The target is RNA 2',3'-cyclic phosphodiesterase from Salinivibrio.

Target sequence: MRLFFALGLDENVNQAARAQLTSYKNSLCGIGRAVPDQNLHLTLAFLGDVPDAYIPRLQAAVQDLQLPAFSITASTVEVWAHPRIVCATLAPSPQALLALAHHLQALPVWPAKADSHTFTPHITLRRGVKDANALDLPTLPAQTFACRRYGLYASPSSQSGEHVLRDSEGRVLYQCLHQFDLCCES

Starting minibinder sequence: MNEEILEKLKEYFKEGNFSFEEQEYLYEVLEELAKEALKKTDDPEERKKIRAIRKKLIKLLEKIFRNPHSEKVYELFRKLEENLDKLEELL

Computed backbone of the complex, before any changes:
Amino acid sequence: MRLFFALGLDENVNQAARAQLTSYKNSLCGIGRAVPDQNLHLTLAFLGDVPDAYIPRLQAAVQDLQLPAFSITASTVEVWAHPRIVCATLAPSPQALLALAHHLQALPVWPAKADSHTFTPHITLRRGVKDANALDLPTLPAQTFACRRYGLYASPSSQSGEHVLRDSEGRVLYQCLHQFDLCCES
Amino acid sequence: MNEEILEKLKEYFKEGNFSFEEQEYLYEVLEELAKEALKKTDDPEERKKIRAIRKKLIKLLEKIFRNPHSEKVYELFRKLEENLDKLEELL
């Protein structure tokens, strides 16, 4: 399965913030392809193709992590010419977020990518954006999310059969395999 | 859409790296191509062929992304292009 760790941003307290970010994403008609509303997330670590037999080892490696909960504020919209996306970015990125991502990216249960990019926290809104340098986007109203858990997600693959989750437009949705709590107090 | 996939693969050869965002975009475009092809026919045998082509395309992309610097990457791109052409014939 193609696996990644992410902040789902779907805690009940985040409902209003998520709705506002979704509305902004959907208002950008004609700018690439919108990410499905249910797929909005902040990727912490992309694992690539991982054998199903290794999933219990991934869970065991992270289940005892005691990392603090935090809040993020999505306050800036950016167009990245590579990888051709419109995304929301943080200003600033909390140290707790960077620490969480660092721990997840350093897990020894799979080979590390030798040419990994610097971790830049972002929430992808639109993909396949053309002419990135010519776009002038409306201001993103700042939205704050309480991050109290993270998850292990599967992106659909060629082995995805009749159990592929889809939105009302038939677009493929990520599957949350497991959730892990962050600590409100250390 | 086929042009979008081939354009992105040409960038892959030039840069030799596919981020998570780039991989997700290519899967999304491929799923949309297959969905459009399936909309054009009710014939069970033709629909079965479309689903088989989609499955092969997904597996080819996974092999490319798993080993982007492999010596076999030329053959994988050629097979990908061949199967995209088959799918495009059904659009």

Every structure and binding outcome here comes from prediction, not from experiment.

## Design 1: E24L

Problem: What does E24L, in the binder's second helix, do to the starting design?

Solution: It is predicted to diminish binding. Glu24 forms a salt bridge with target Arg2, hydrogen bonds to Ser155 and Tyr174, and rests against Arg127 and Tyr174. Leucine cannot supply those polar bonds, and the mutant has no reliable modelled placement. The starting design remains the current lead.

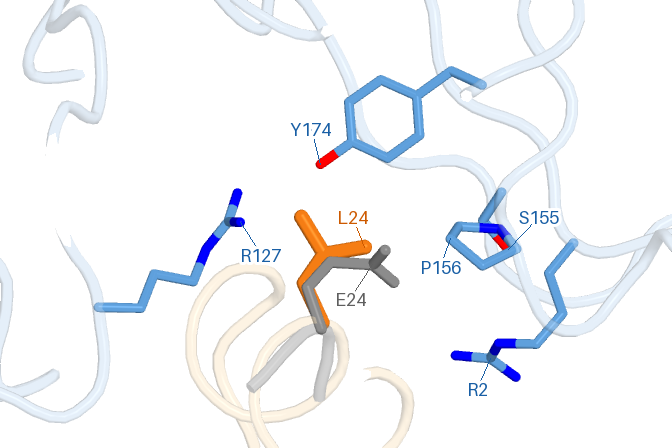
E24L near target Arg2, Arg127, Ser155 and Tyr174, with the old side chain gray, the new one orange and target residues blue. Only one of the repeated predictions is pictured each time, with dashes for its possible hydrogen bonds; the description keeps to bonds found in a majority of the models.

## Design 2: E24A

Problem: How does a smaller side chain, E24A, fare there?

Solution: Binding is predicted to diminish sharply, and the binder's position is again uncertain. Alanine lacks both charge and reach, so leucine's bulk alone is unlikely to explain the previous result.

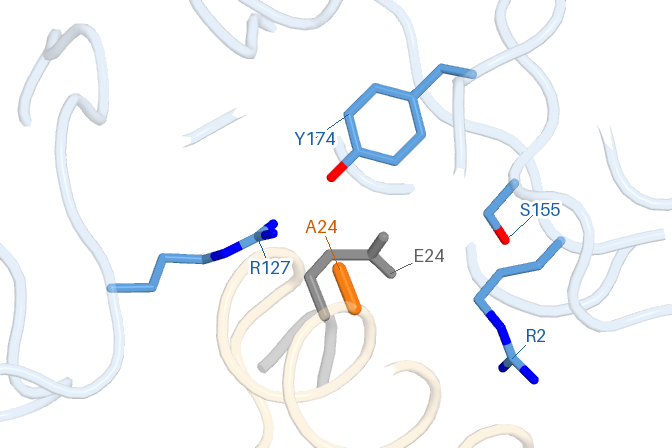
E24A beside target Arg2, Arg127, Ser155 and Tyr174.

## Design 3: I58L

Problem: Does I58L, in helix 3, make a difference?

Solution: It is predicted to boost binding. Ile58 only grazes target Ser157, whereas Leu58 settles against Ser158. Leucine branches farther from the backbone, which may fit this target loop better. This becomes the current lead.

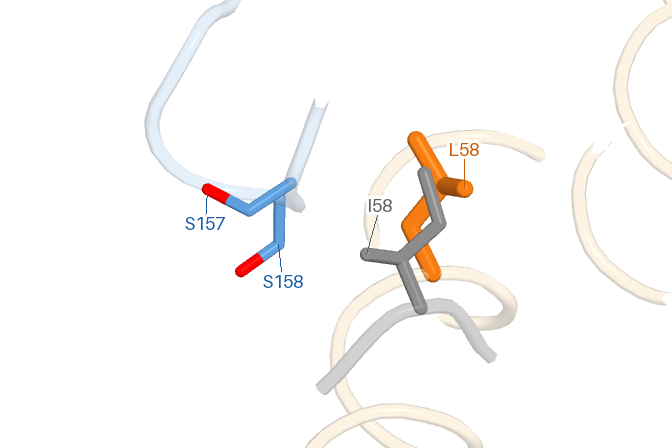
I58L beside target Ser157 and Ser158.

## Design 4: E31S

Problem: What follows from E31S in helix 2?

Solution: The mutation is predicted to diminish binding greatly and is dropped. Glu31 pairs with target Arg166 and lies against Val172. Short, neutral serine probably replaces neither interaction, though no dependable model of the complex emerges.

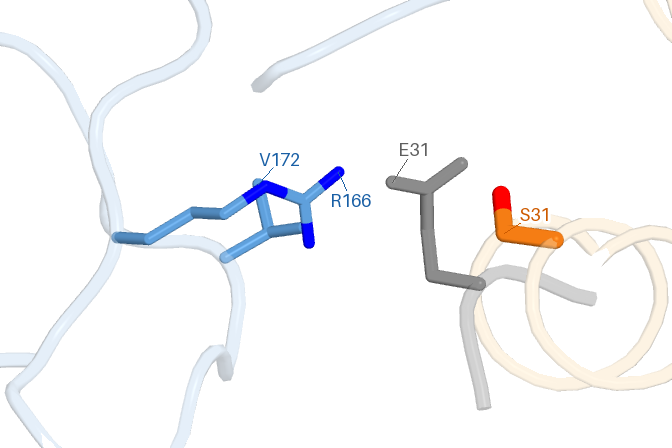
E31S with target Arg166 and Val172.

## Design 5: E24M

Problem: What happens with a long, flexible side chain, E24M?

Solution: Predicted binding diminishes steeply, with no trustworthy bound arrangement. Methionine has roughly glutamate's reach but no charge for target Arg2, suggesting that length is not enough. The current lead keeps Glu24.

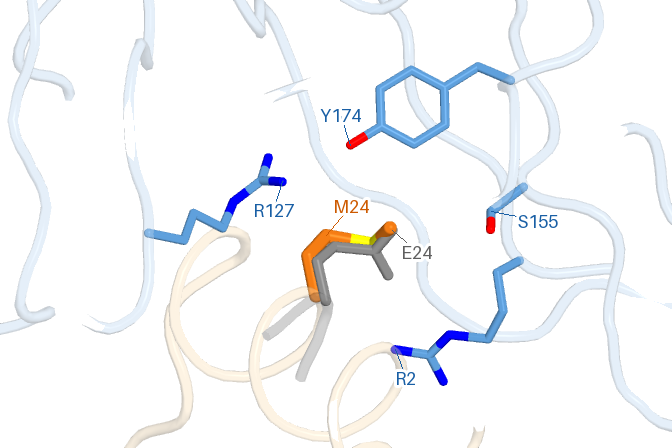
E24M near target Arg2, Arg127, Ser155 and Tyr174.

## Design 6: Y27R/K35M

Problem: How does Y27R/K35M, both in helix 2, compare with the current lead?

Solution: The pair is predicted to boost binding and is carried forward. Tyr27 leans on target Arg2; Arg27 sits near that like charge but hydrogen bonds to Ser155 and touches Pro156. Position 35 trades a hydrogen bond to the target's Glu169 backbone for packing against Gly170, and binder Lys55 meets target Ser158. The new contacts may outweigh the repulsion, but neither mutation can be credited alone.

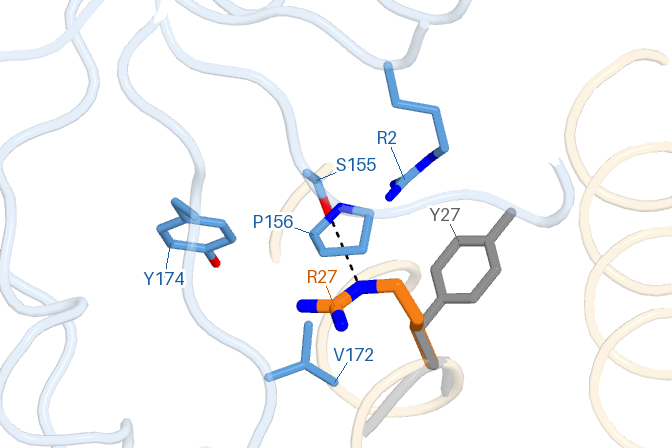
Y27R among target Arg2, Ser155, Pro156, Val172 and Tyr174.

## Design 7: K8V/V29L

Problem: What does K8V/V29L, in helices 1 and 2, bring?

Solution: A boost in binding is predicted, making this the current lead. Val8 removes a positive charge near target Arg84, while Leu29 touches target Arg33 less than valine does. Binder Tyr12 and Glu22 gain hydrogen bonds to the target's Pro83 backbone and His82, respectively. Relieved repulsion may let helix 1 settle, although the two mutations' effects cannot be separated.

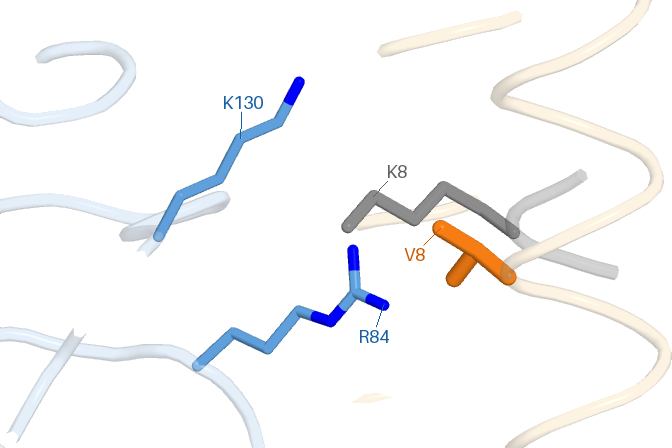
K8V near target Arg84 and Lys130.

## Design 8: V8Q/M35N

Problem: What is the effect of two polar side chains, V8Q/M35N?

Solution: Predicted binding stays about level, so neither is kept. Gln8 hydrogen bonds to target Arg84, which valine only brushes, and Asn35 replaces packing with a bond to the target's Gly170 backbone. Binder Tyr12 and Glu22 lose their recently gained bonds, perhaps cancelling any benefit.

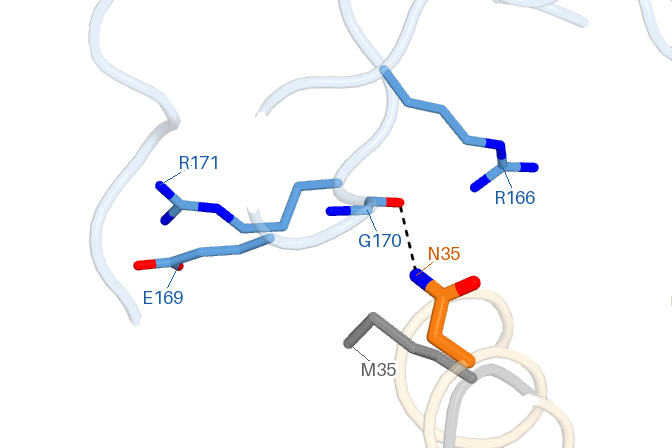
M35N beside target Arg166, Glu169, Gly170 and Arg171.

## Design 9: R54Q

Problem: How does R54Q, in helix 3, affect the current lead?

Solution: Binding is predicted to be much the same, and Arg54 stays. Glutamine removes a like charge near target Arg166 but makes no lasting contact itself. That repulsion apparently costs little.

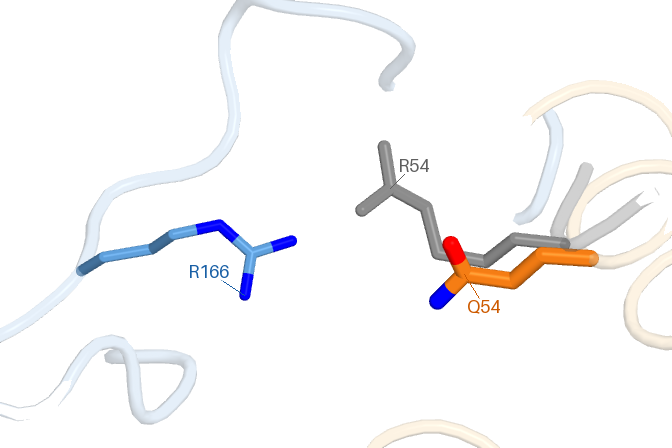
R54Q near target Arg166.

## Design 10: E15A/E32R

Problem: Where does E15A/E32R, in helices 1 and 2, leave binding?

Solution: It is predicted to be essentially unchanged, and the current lead stands. Ala15 loses most of glutamate's contact with target His82. Position 32 swaps a salt bridge with target Arg33 for packing against it, despite the like charge. Neither original contact seems essential.

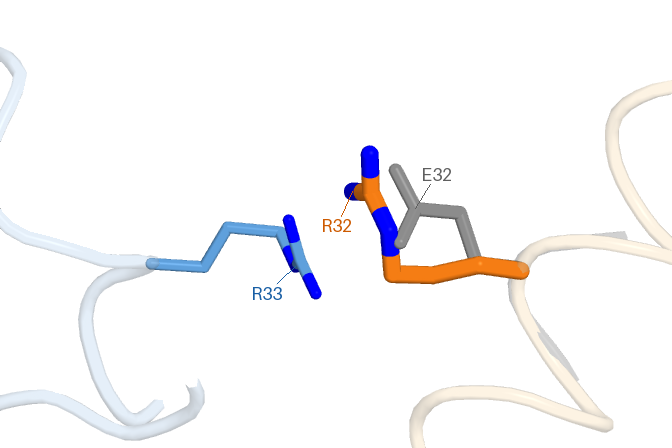
E32R beside target Arg33.

## Design 11: S19A/L58A

Problem: What comes of S19A/L58A, in the loop before helix 2 and in helix 3?

Solution: The pair is predicted to diminish binding severely and is discarded. Position 19 barely reaches the target with either residue. Ala58 loses leucine's contact with target Ser158, and binder Tyr12 leaves target His82 and Pro83. Lost packing at 58 would fit design 3, but Ser19 may also help start helix 2.

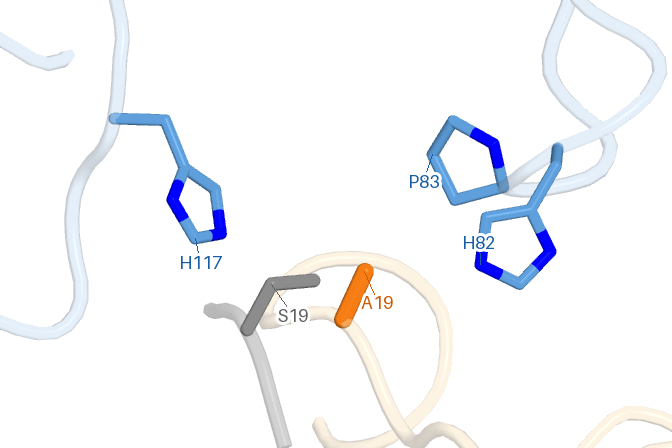
S19A near target His82, Pro83 and His117.

## Design 12: Y25D

Problem: What happens when Y25D replaces a ring with a small acid in helix 2?

Solution: Binding is predicted to get a boost, and this becomes the current lead. Tyr25 lies against target Arg127 and Gly128; Asp25 forms salt bridges with Arg33 and Arg84, plus a backbone hydrogen bond with Arg33. Binder Glu4 also pairs with target Arg84, while binder Glu11 and Glu32 lose their salt bridges. An acid seems to suit this positive patch.

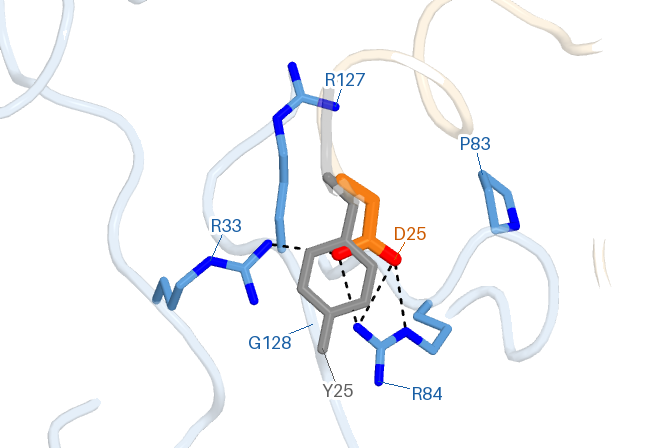
Y25D among target Arg33, Arg84, Arg127 and Gly128.

## Design 13: F20P

Problem: How does F20P, at the start of helix 2, turn out?

Solution: It is predicted to diminish binding drastically, so Phe20 stays. Its ring nestles among target Phe4, His41, Phe46 and Tyr174, whereas proline reaches only Phe46 and His117. Binder Asp25 and Arg27 also lose hydrogen bonds. Proline probably underfills this aromatic pocket.

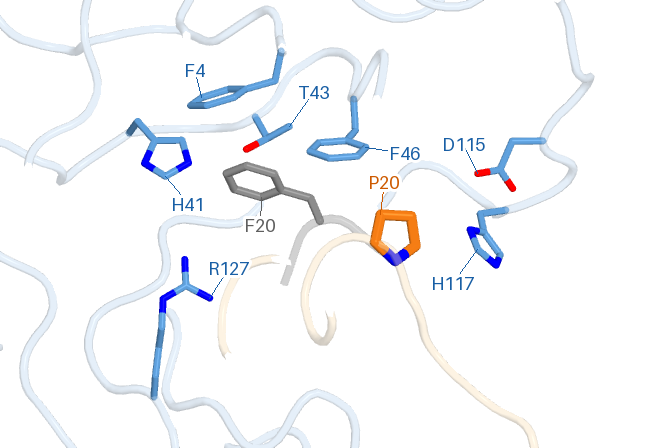
F20P with target Phe4, His41, Phe46 and His117.

## Design 14: E24M/K59Q

Problem: What does E24M/K59Q, in helices 2 and 3, do to the current lead?

Solution: Diminished binding is predicted, and both are left behind. Met24 still rests on target Arg127 and Tyr174 but loses the Arg2 salt bridge and both hydrogen bonds. Gln59 touches target Ser158 more than lysine does. Given design 5, the missing glutamate is the likelier cause.

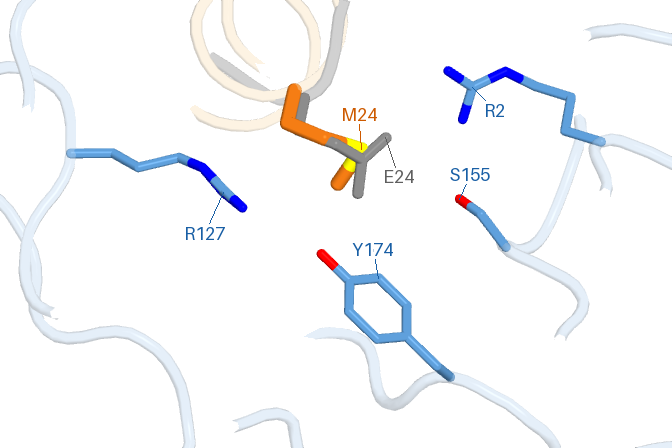
E24M among target Arg2, Arg127, Ser155 and Tyr174.

## Design 15: L80F

Problem: Does L80F, in helix 4, alter binding?

Solution: No appreciable change is predicted, and Leu80 is retained. Neither side chain makes steady contact with the target, which probably explains the indifference.

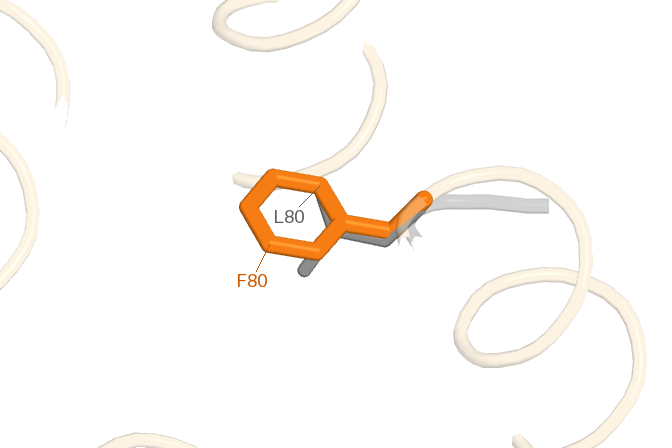
L80F, with no target residue close enough to draw.

## Design 16: E15K

Problem: What follows a charge reversal in helix 1, E15K?

Solution: Predicted binding holds roughly steady, leaving the current lead in place. Glu15 now only skims target His82, and lysine finds no lasting partner. As in design 10, this position seems peripheral.

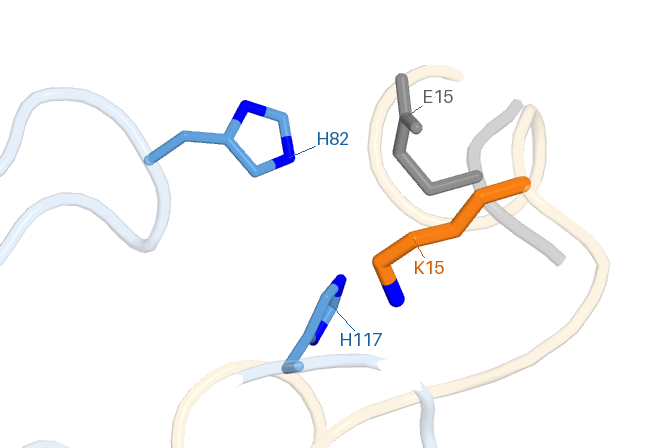
E15K near target His82 and His117.

## Design 17: E11K/K59M

Problem: How does E11K/K59M, in helices 1 and 3, fare?

Solution: The pair is predicted to leave binding about where it is and is not adopted. Glu11 grazes target His82, and Lys11 grazes Ala81 as well. Position 59 only brushes target Ser158 either way, so there seems little to gain or lose.

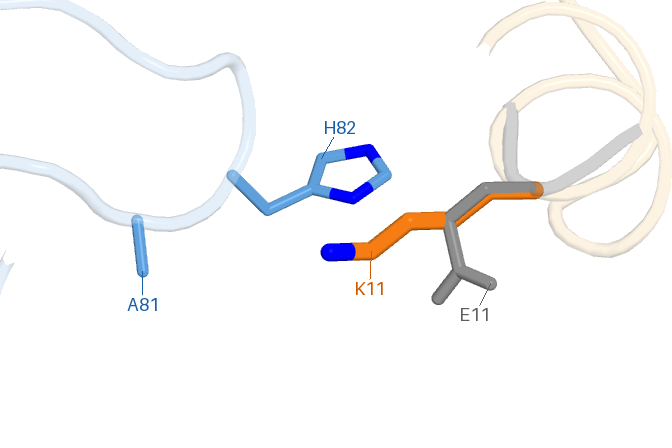
E11K beside target Ala81 and His82.

## What the target wants

The best overall is design 12, carrying K8V/Y25D/Y27R/V29L/K35M/I58L. It has a confidently modelled interface and is predicted to bind far better than the start.

Final sequence: MNEEILEVLKEYFKEGNFSFEEQEDLRELLEELAMEALKKTDDPEERKKIRAIRKKLLKLLEKIFRNPHSEKVYELFRKLEENLDKLEELL

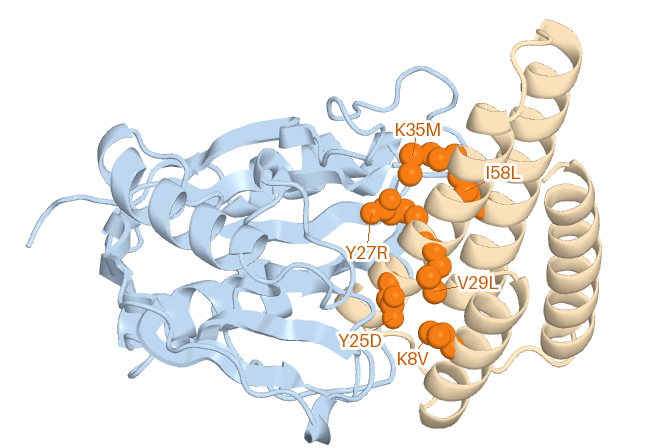
The final complex, with the target pale blue, the binder pale orange and side chains that differ from the start as orange spheres.

The predictions favor an acidic face on helix 2, matched to the target's arginines. Binder Glu24 pairs with target Arg2 and bonds to Ser155 and Tyr174, Asp25 engages Arg33 and Arg84, and Glu31 meets Arg166. Binder Glu21 and Glu28 both pair with target Arg127, though neither is mutated here.

They also favor a large aromatic ring at binder position 20, beside target Phe4 and Phe46, and leucine at 58, against target Ser158. Arg27 with Met35, and Val8 with Leu29, are supported only as pairs. Binder positions 11, 15, 32, 54, 59 and 80 appear tolerant of the substitutions tried.

The changes to avoid, by these predictions, are nonpolar residues at 24, serine at 31, proline at 20, and alanine at 19 and 58 together.